Nanobody mutations against methylglyoxal synthase

Target, bacterial methylglyoxal synthase: MKILIVTHDEVKPWQVKKLRRLFEPEEIKAVFSSSSSGVSTDIIEDQILQGGAVAFTHPDKDWLGVAVAVLNTAMSGKGMVLAFSGKKIIKITNGVISKH

Starting nanobody, numbered sequentially along the chain: QVQLVESGGGSVQAGGSLRLSCAASGYTSSILAMGWFRQAPGKEREGVAALITGNGRTYYADSVKGRFTVSLDNAKNTVYLQMNSLKPEDTALYYCAAISLDSGPDGGEDLFKYWGQGTQVTVSA

Computed backbone of the complex, before any changes:
């Protein structure tokens, strides 16, 4: 599984370590989301539809992106949405939520 | 807090049409997205159709593309699911659900925080 991190600032080393530990991804990449334009919804959709994960470091600032990712997992049954909540990760697959 | 009430379910023969409604009330300004889910006996719940309330972008499960249309009436805070060319496989309990900004991923355990009670759709051969 490949992970795309959507972030507004630097990705912290502990976040990468936690993602590797929990999901053993094939690849981790990051994209920067600006507060004025966000991140392209097409990038988020493509990642989910390919069976990858999108991880939001600031889900409250990227709520549109989160909603797009969640809707694509729920409609396609593919991919995974990850949202950092303090030190925990909320995982959403196929419309089902769990905390890790 | 938001309340969701579904209506419009019923029985129809294959090839028929139904229109489901989901009226939202309460703190509706916090709603970011609304959608429809369904669950047939012995199956997992699955997404059917949804939209983002702010920009109107819509999403559909592959099994319903071209047959179902989701739409929003902002004045009534009501989302609709127009279901055409219905098949027996569409038989399920249909739920309306909403994603709300006020629960946030940080504070909430379920991003679809608000759910209706469901409305039954039965499609006979």
């Amino acid at each position: 599984m490949k992970i795309l991190i959507v972030t507004h600032d630097e990705v912290k080393p502990w976040q990468v370590k936690k993602l590797r530990r929990l999901f053993e991804p094939e690849e981790i990449k990051a994209v920067f989301s600006s507060s004025s334009s966000g991140v392209s919804t097409d990038i988020i959709e493509d990642q989910i539809l390919q069976g990858g994960a999108v991880a939001f470091t600031h889900p409250d600032k990227d709520w549109l992106g989160v909603a797009v990712a969640v809707l694509n997992t729920a409609m396609s049954g593919k991919g995974m949405v990850l949202a950092f909540s303090g030190k925990k990760i909320i995982k959403i697959t196929n419309g089902v939520i769990s905390k890790h | 807090q938001v309340q969701l009430v579904e209506s419009g379910g019923g029985s129809v023969q294959a090839g028929g049409s139904l229109r489901l409604s989901c009226a939202a009330s309460g703190y509706t300004s916090s709603i970011l997205a609304m959608g429809w889910f369904r669950q047939a006996p012995g199956k997992e719940r699955e997404g059917v159709a949804a939209l983002i309330t702010g920009n109107g972008r819509t999403y559909y499960a592959d099994s319903v593309k071209g047959r179902f249309t989701v739409s929003l009436d902002n004045a009534k805070n009501t989302v609709y699911l127009q279901m055409n060319s219905l098949k027996p496989e569409d038989t399920a309990l249909y739920y309306c659900a909403a994603i709300s900004l006020d629960s946030g991923p940080d504070g909430g355990e379920d991003l679809f925080k608000y759910w209706g009670q469901g409305t039954q759709v039965t499609v006979s051969a």

All structures and effects described here are computed from a structural model and have not been verified by measurement.

How do I99F and D110E, both in the binder's CDR3, together change affinity for the target?

Prediction: They probably lower it. In the parent, here the starting nanobody, I99 rests against target W63 and A67, while D110 grazes target I97. The mutant has no reliable pose. Phenylalanine may be too bulky, but this design cannot separate the two mutations.

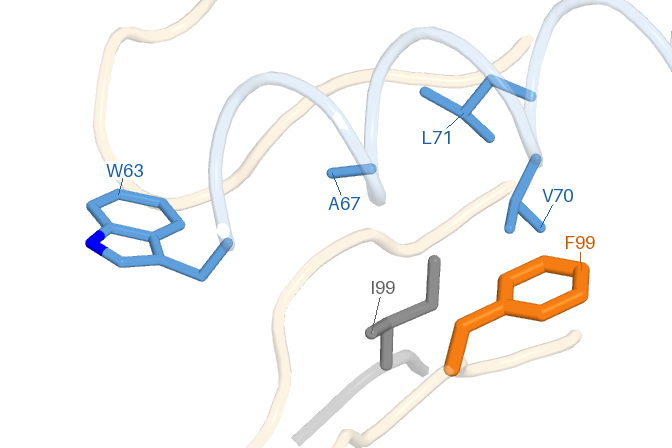
I99F near target W63, A67, V70 and L71, with the old side chain gray, the new one orange and target residues blue. In every panel, a dashed line is a polar contact in that particular model; the text goes by what most predictions agree on, which may be fewer bonds.

Is D110E alone a gain-of-affinity mutation?

Prediction: No, it reduces affinity. The longer acid forms a salt bridge with target K99, but the binder shifts. Its I52 gains target V68, while its L111 leaves target W63 and its F112 leaves target V70. The lost hydrophobic packing may outweigh the new charge pair.

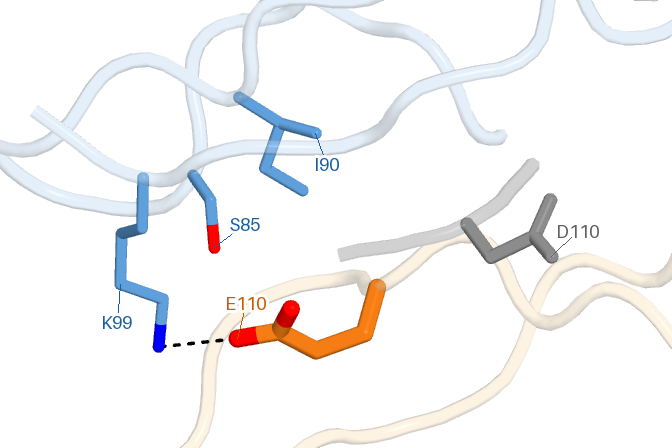
D110E near target S85, I90 and K99, with the old binder laid onto the new pose.

State whether D110S is favourable or unfavourable for binding.

Prediction: Strongly unfavourable. Serine removes the charge, and the model cannot place the binder with confidence. Aspartate's slight contact with target I97 does not explain this. Since a longer acid also fares worse, both length and charge may matter.

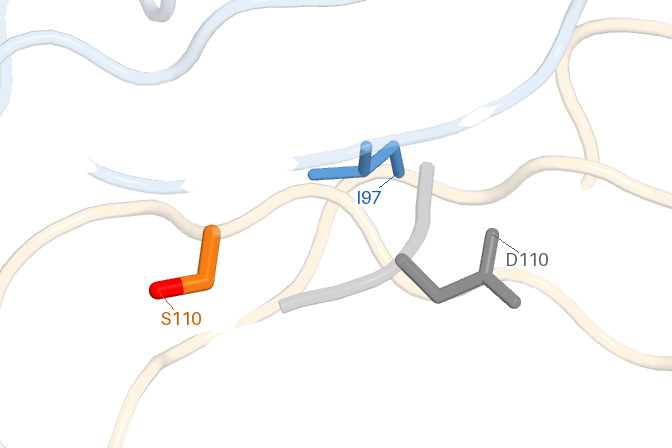
D110S near target I97, with the variant laid onto the parent's pose.

What is L51Y, in CDR2, likely to do to binding?

Prediction: Likely diminish it. Binder L51 only brushes target L71, yet tyrosine leaves the pose uncertain. The cause may lie within the nanobody, where a larger ring could disturb CDR2.

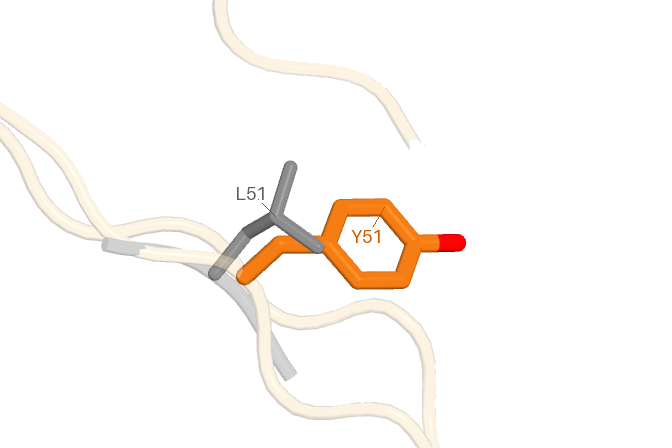
L51Y, with no target residue close enough to be drawn.

Is binding worse or better with G108T, in CDR3?

Prediction: Much worse. Binder G108 makes no consistent target contact, and the mutant finds no dependable pose. Glycine permits backbone angles that threonine resists, and the loop may need them.

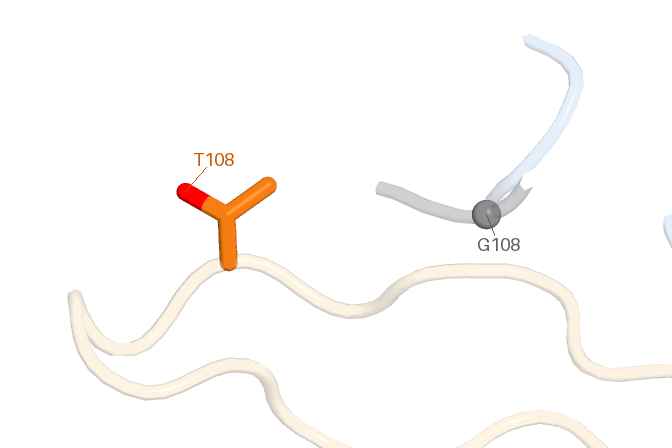
G108T, laid onto the parent's pose, with no target residue close enough to be drawn.

How do G108Y and F112A, both in CDR3, change affinity?

Prediction: They probably lower it greatly. The design replaces the same glycine and strips away the F112 ring, which lies against target V70 and L71. No convincing complex emerges. Lost flexibility, lost packing or both could be responsible.

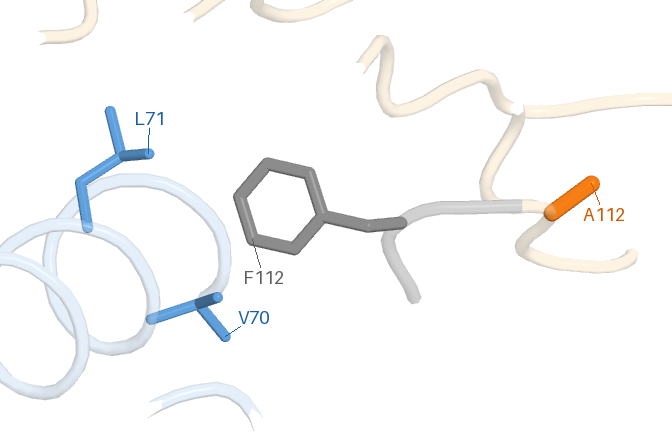
F112A near target V70 and L71, with the variant laid onto the parent's pose.

Is L32N, in CDR1, a gain-of-affinity mutation?

Prediction: No, affinity is about unchanged. Leucine contacts target W63 and A67, whereas asparagine keeps only W63. Elsewhere, binder I52 gains target V68 and binder P105 loses W63. The position appears to tolerate a polar side chain, but the parent keeps leucine.

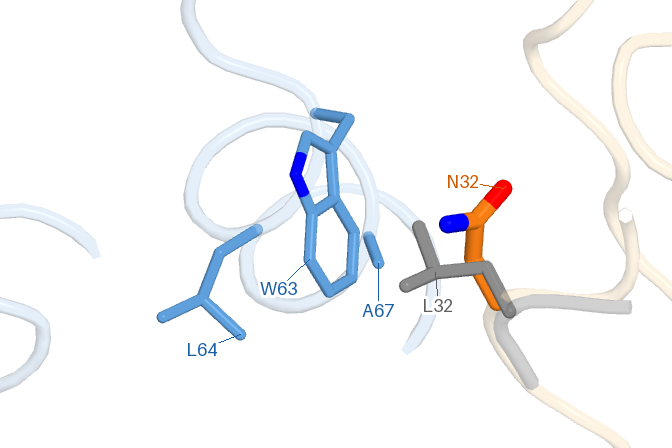
L32N near target W63, L64 and A67.

State whether F112L is favourable or unfavourable for binding.

Prediction: Unfavourable. Leucine is still hydrophobic, but the pose becomes doubtful. Covering target V70 and L71 may take the broad, flat face of phenylalanine.

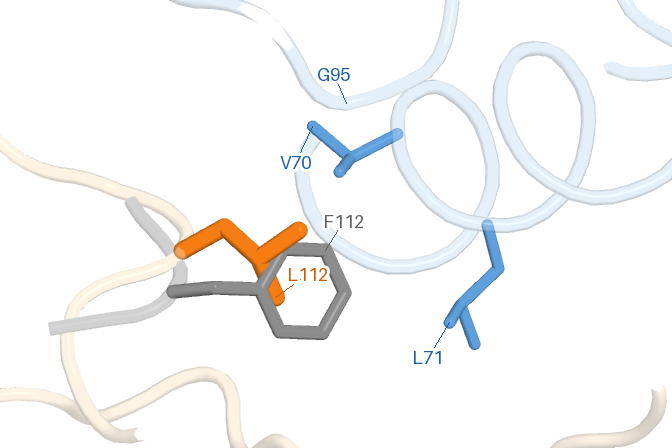
F112L near target V70, L71 and G95.

What is R57H, in CDR2, likely to do to binding?

Prediction: Likely diminish it sharply. Binder R57 hydrogen-bonds to target T41 and forms salt bridges with D42 and E45. Histidine is shorter and mostly uncharged, so it probably cannot serve this acidic patch, and no clear pose remains.

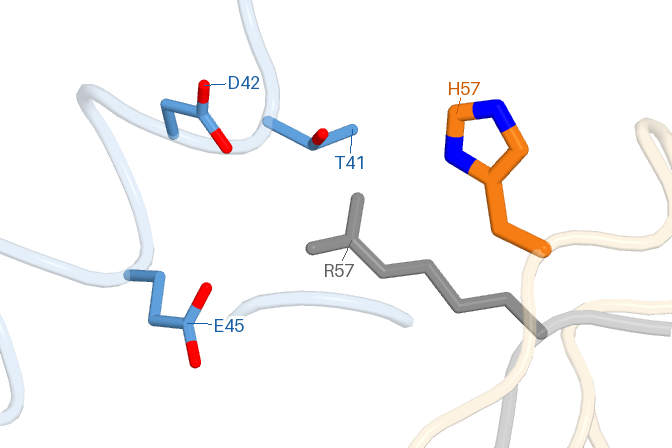
R57H near target T41, D42 and E45.

Is binding worse or better with G107P and L111Y, both in CDR3?

Prediction: Better. G107 has no lasting target contact, whereas proline packs against target I90 and K99. L111 touches target W63, I92 and I97. Tyrosine keeps I92 and I97, trades W63 for V66 and V70, and makes a backbone hydrogen bond with target G95.

Elsewhere, binder I52 gains target V68 and binder Y59 gains target M75, while binder L32 loses target A67 and binder P105 loses target P59 and W63. Proline may stiffen the loop while tyrosine fills the space between the target's helix and loop, though neither can be credited alone. This design becomes the parent.

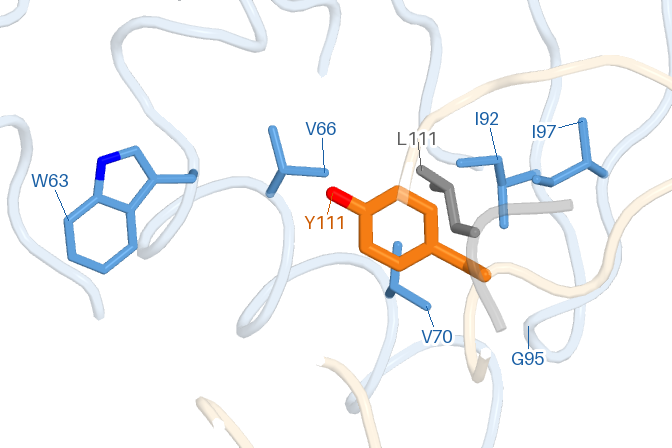
L111Y near target W63, V66, V70, I92, G95 and I97.

How do A50W and Y59S, both in CDR2, change affinity?

Prediction: They probably lower it greatly. Binder A50 sits against target L71 and M75. Binder Y59 lies along target E45, L71, N72 and M75 and hydrogen-bonds to E45. The mutant has no trustworthy pose. Tryptophan may crowd the helix and serine may leave a gap, but their effects are not separable.

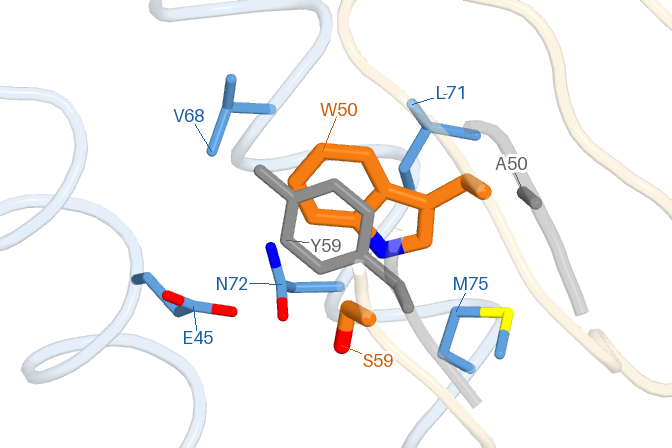
A50W and Y59S near target E45, V68, L71, N72 and M75.

Is R57F a gain-of-affinity mutation?

Prediction: No, it reduces affinity sharply. Phenylalanine cannot form arginine's salt bridges with target D42 and E45, and the binder's placement becomes uncertain. Together with histidine, this suggests that the site needs a long, positive side chain.

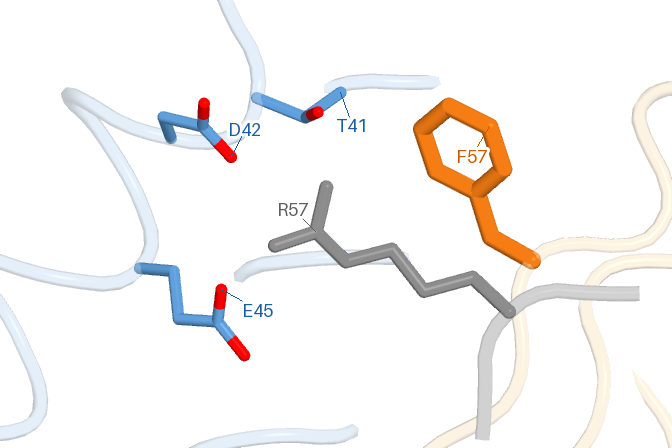
R57F near target T41, D42 and E45.

State whether L51T and F112Y together are favourable or unfavourable for binding.

Prediction: Strongly unfavourable. In this parent, L51 skims target L71, and F112 rests on target L71 and A74. The mutant yields no reliable complex. The added hydroxyl at 112 may suit these nonpolar surroundings poorly, or threonine may unsettle CDR2.

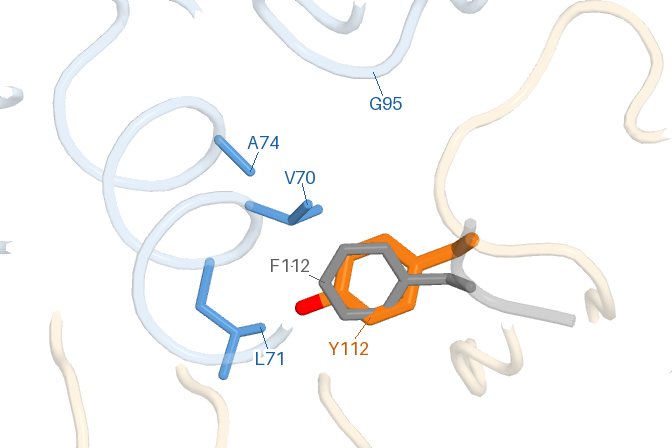
F112Y near target V70, L71, A74 and G95.

What is Y111R likely to do to binding?

Prediction: Likely diminish it sharply. Binder Y111 nestles among target V66, V70, I92 and I97, with its backbone bonded to target G95. Arginine gives no settled pose, plausibly because it puts a charge where leucine and tyrosine offer hydrophobic surface.

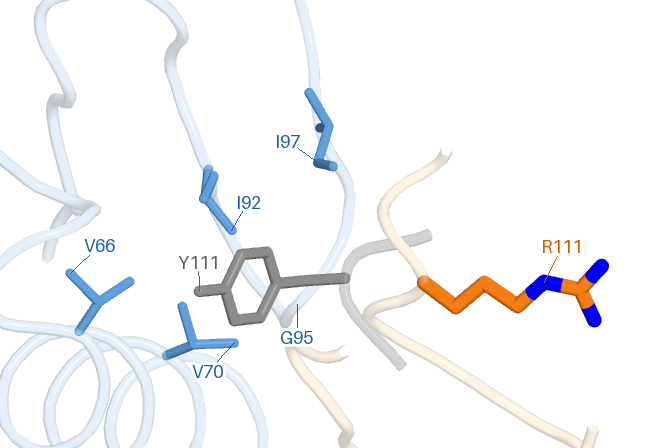
Y111R near target V66, V70, I92, G95 and I97, with the variant laid onto the parent's pose.

Is binding worse or better with D106R, in CDR3?

Prediction: Better. Aspartate only grazes target I97 and arginine only grazes target I90, so direct contacts do not explain the gain. Binder F37 now packs against target G95, binder R45 hydrogen-bonds to that glycine's backbone, and binder I52 reaches target A67, while binder I99 loses target L71. Reversing the charge may help the loop settle differently, bringing the framework into play. This design becomes the parent.

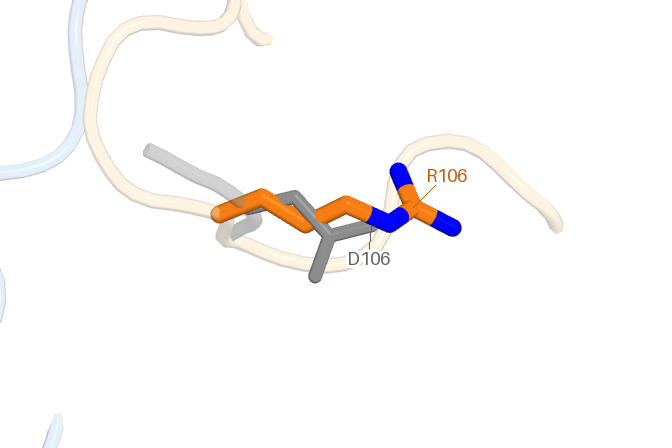
D106R, with no target residue close enough to be drawn.

How does D110E change affinity in this parent?

Prediction: It probably lowers it. Binder D110 now hydrogen-bonds to the backbone of target G95, which glutamate hardly touches. Binder F37 and R45 also lose G95, and binder I99 loses target V70. In exchange, binder F37 gains target M75, binder P107 gains target K99, and binder Y111 makes a backbone bond with G95. The shorter acid seems to fit this loop better, so D110 stays.

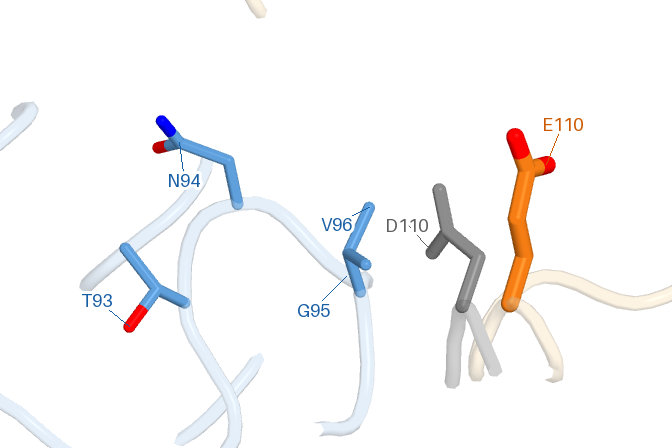
D110E near target T93, N94, G95 and V96.

The best design overall carries D106R, G107P and L111Y. It is predicted to bind far better than the starting nanobody, with a confidently modelled interface.

Its sequence: QVQLVESGGGSVQAGGSLRLSCAASGYTSSILAMGWFRQAPGKEREGVAALITGNGRTYYADSVKGRFTVSLDNAKNTVYLQMNSLKPEDTALYYCAAISLDSGPRPGEDYFKYWGQGTQVTVSA

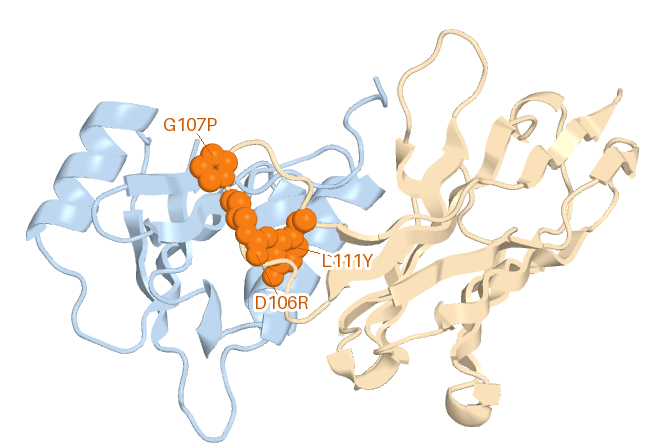
The final complex, with the target pale blue, the binder pale orange and the side chains that differ from the start as orange spheres.

The predictions favour a binder that covers the target's hydrophobic helix from W63 to M75. Binder A50, I52, I99, L101 and F112 supply nonpolar side chains there, with phenylalanine preferred to leucine at 112. At the acidic edge, the predictions favour arginine at binder position 57, paired with target D42 and E45, while binder Y59 hydrogen-bonds to E45 and packs along the helix.

Against the target's neighbouring strand and loop, the favoured combination is binder P107 on target I90 and binder Y111 among target V66, V70 and I92, with arginine at binder position 106 apparently helping indirectly. Binder E109 and Y111 make backbone hydrogen bonds with target T93, and binder D110 and R45 bond to the backbone of target G95.

The predictions argue against removing the charge at binder position 57, adding one at 111, or replacing D110 with glutamate or serine. Binder L51 and G108 also seem best left alone, although they make little or no contact with the target.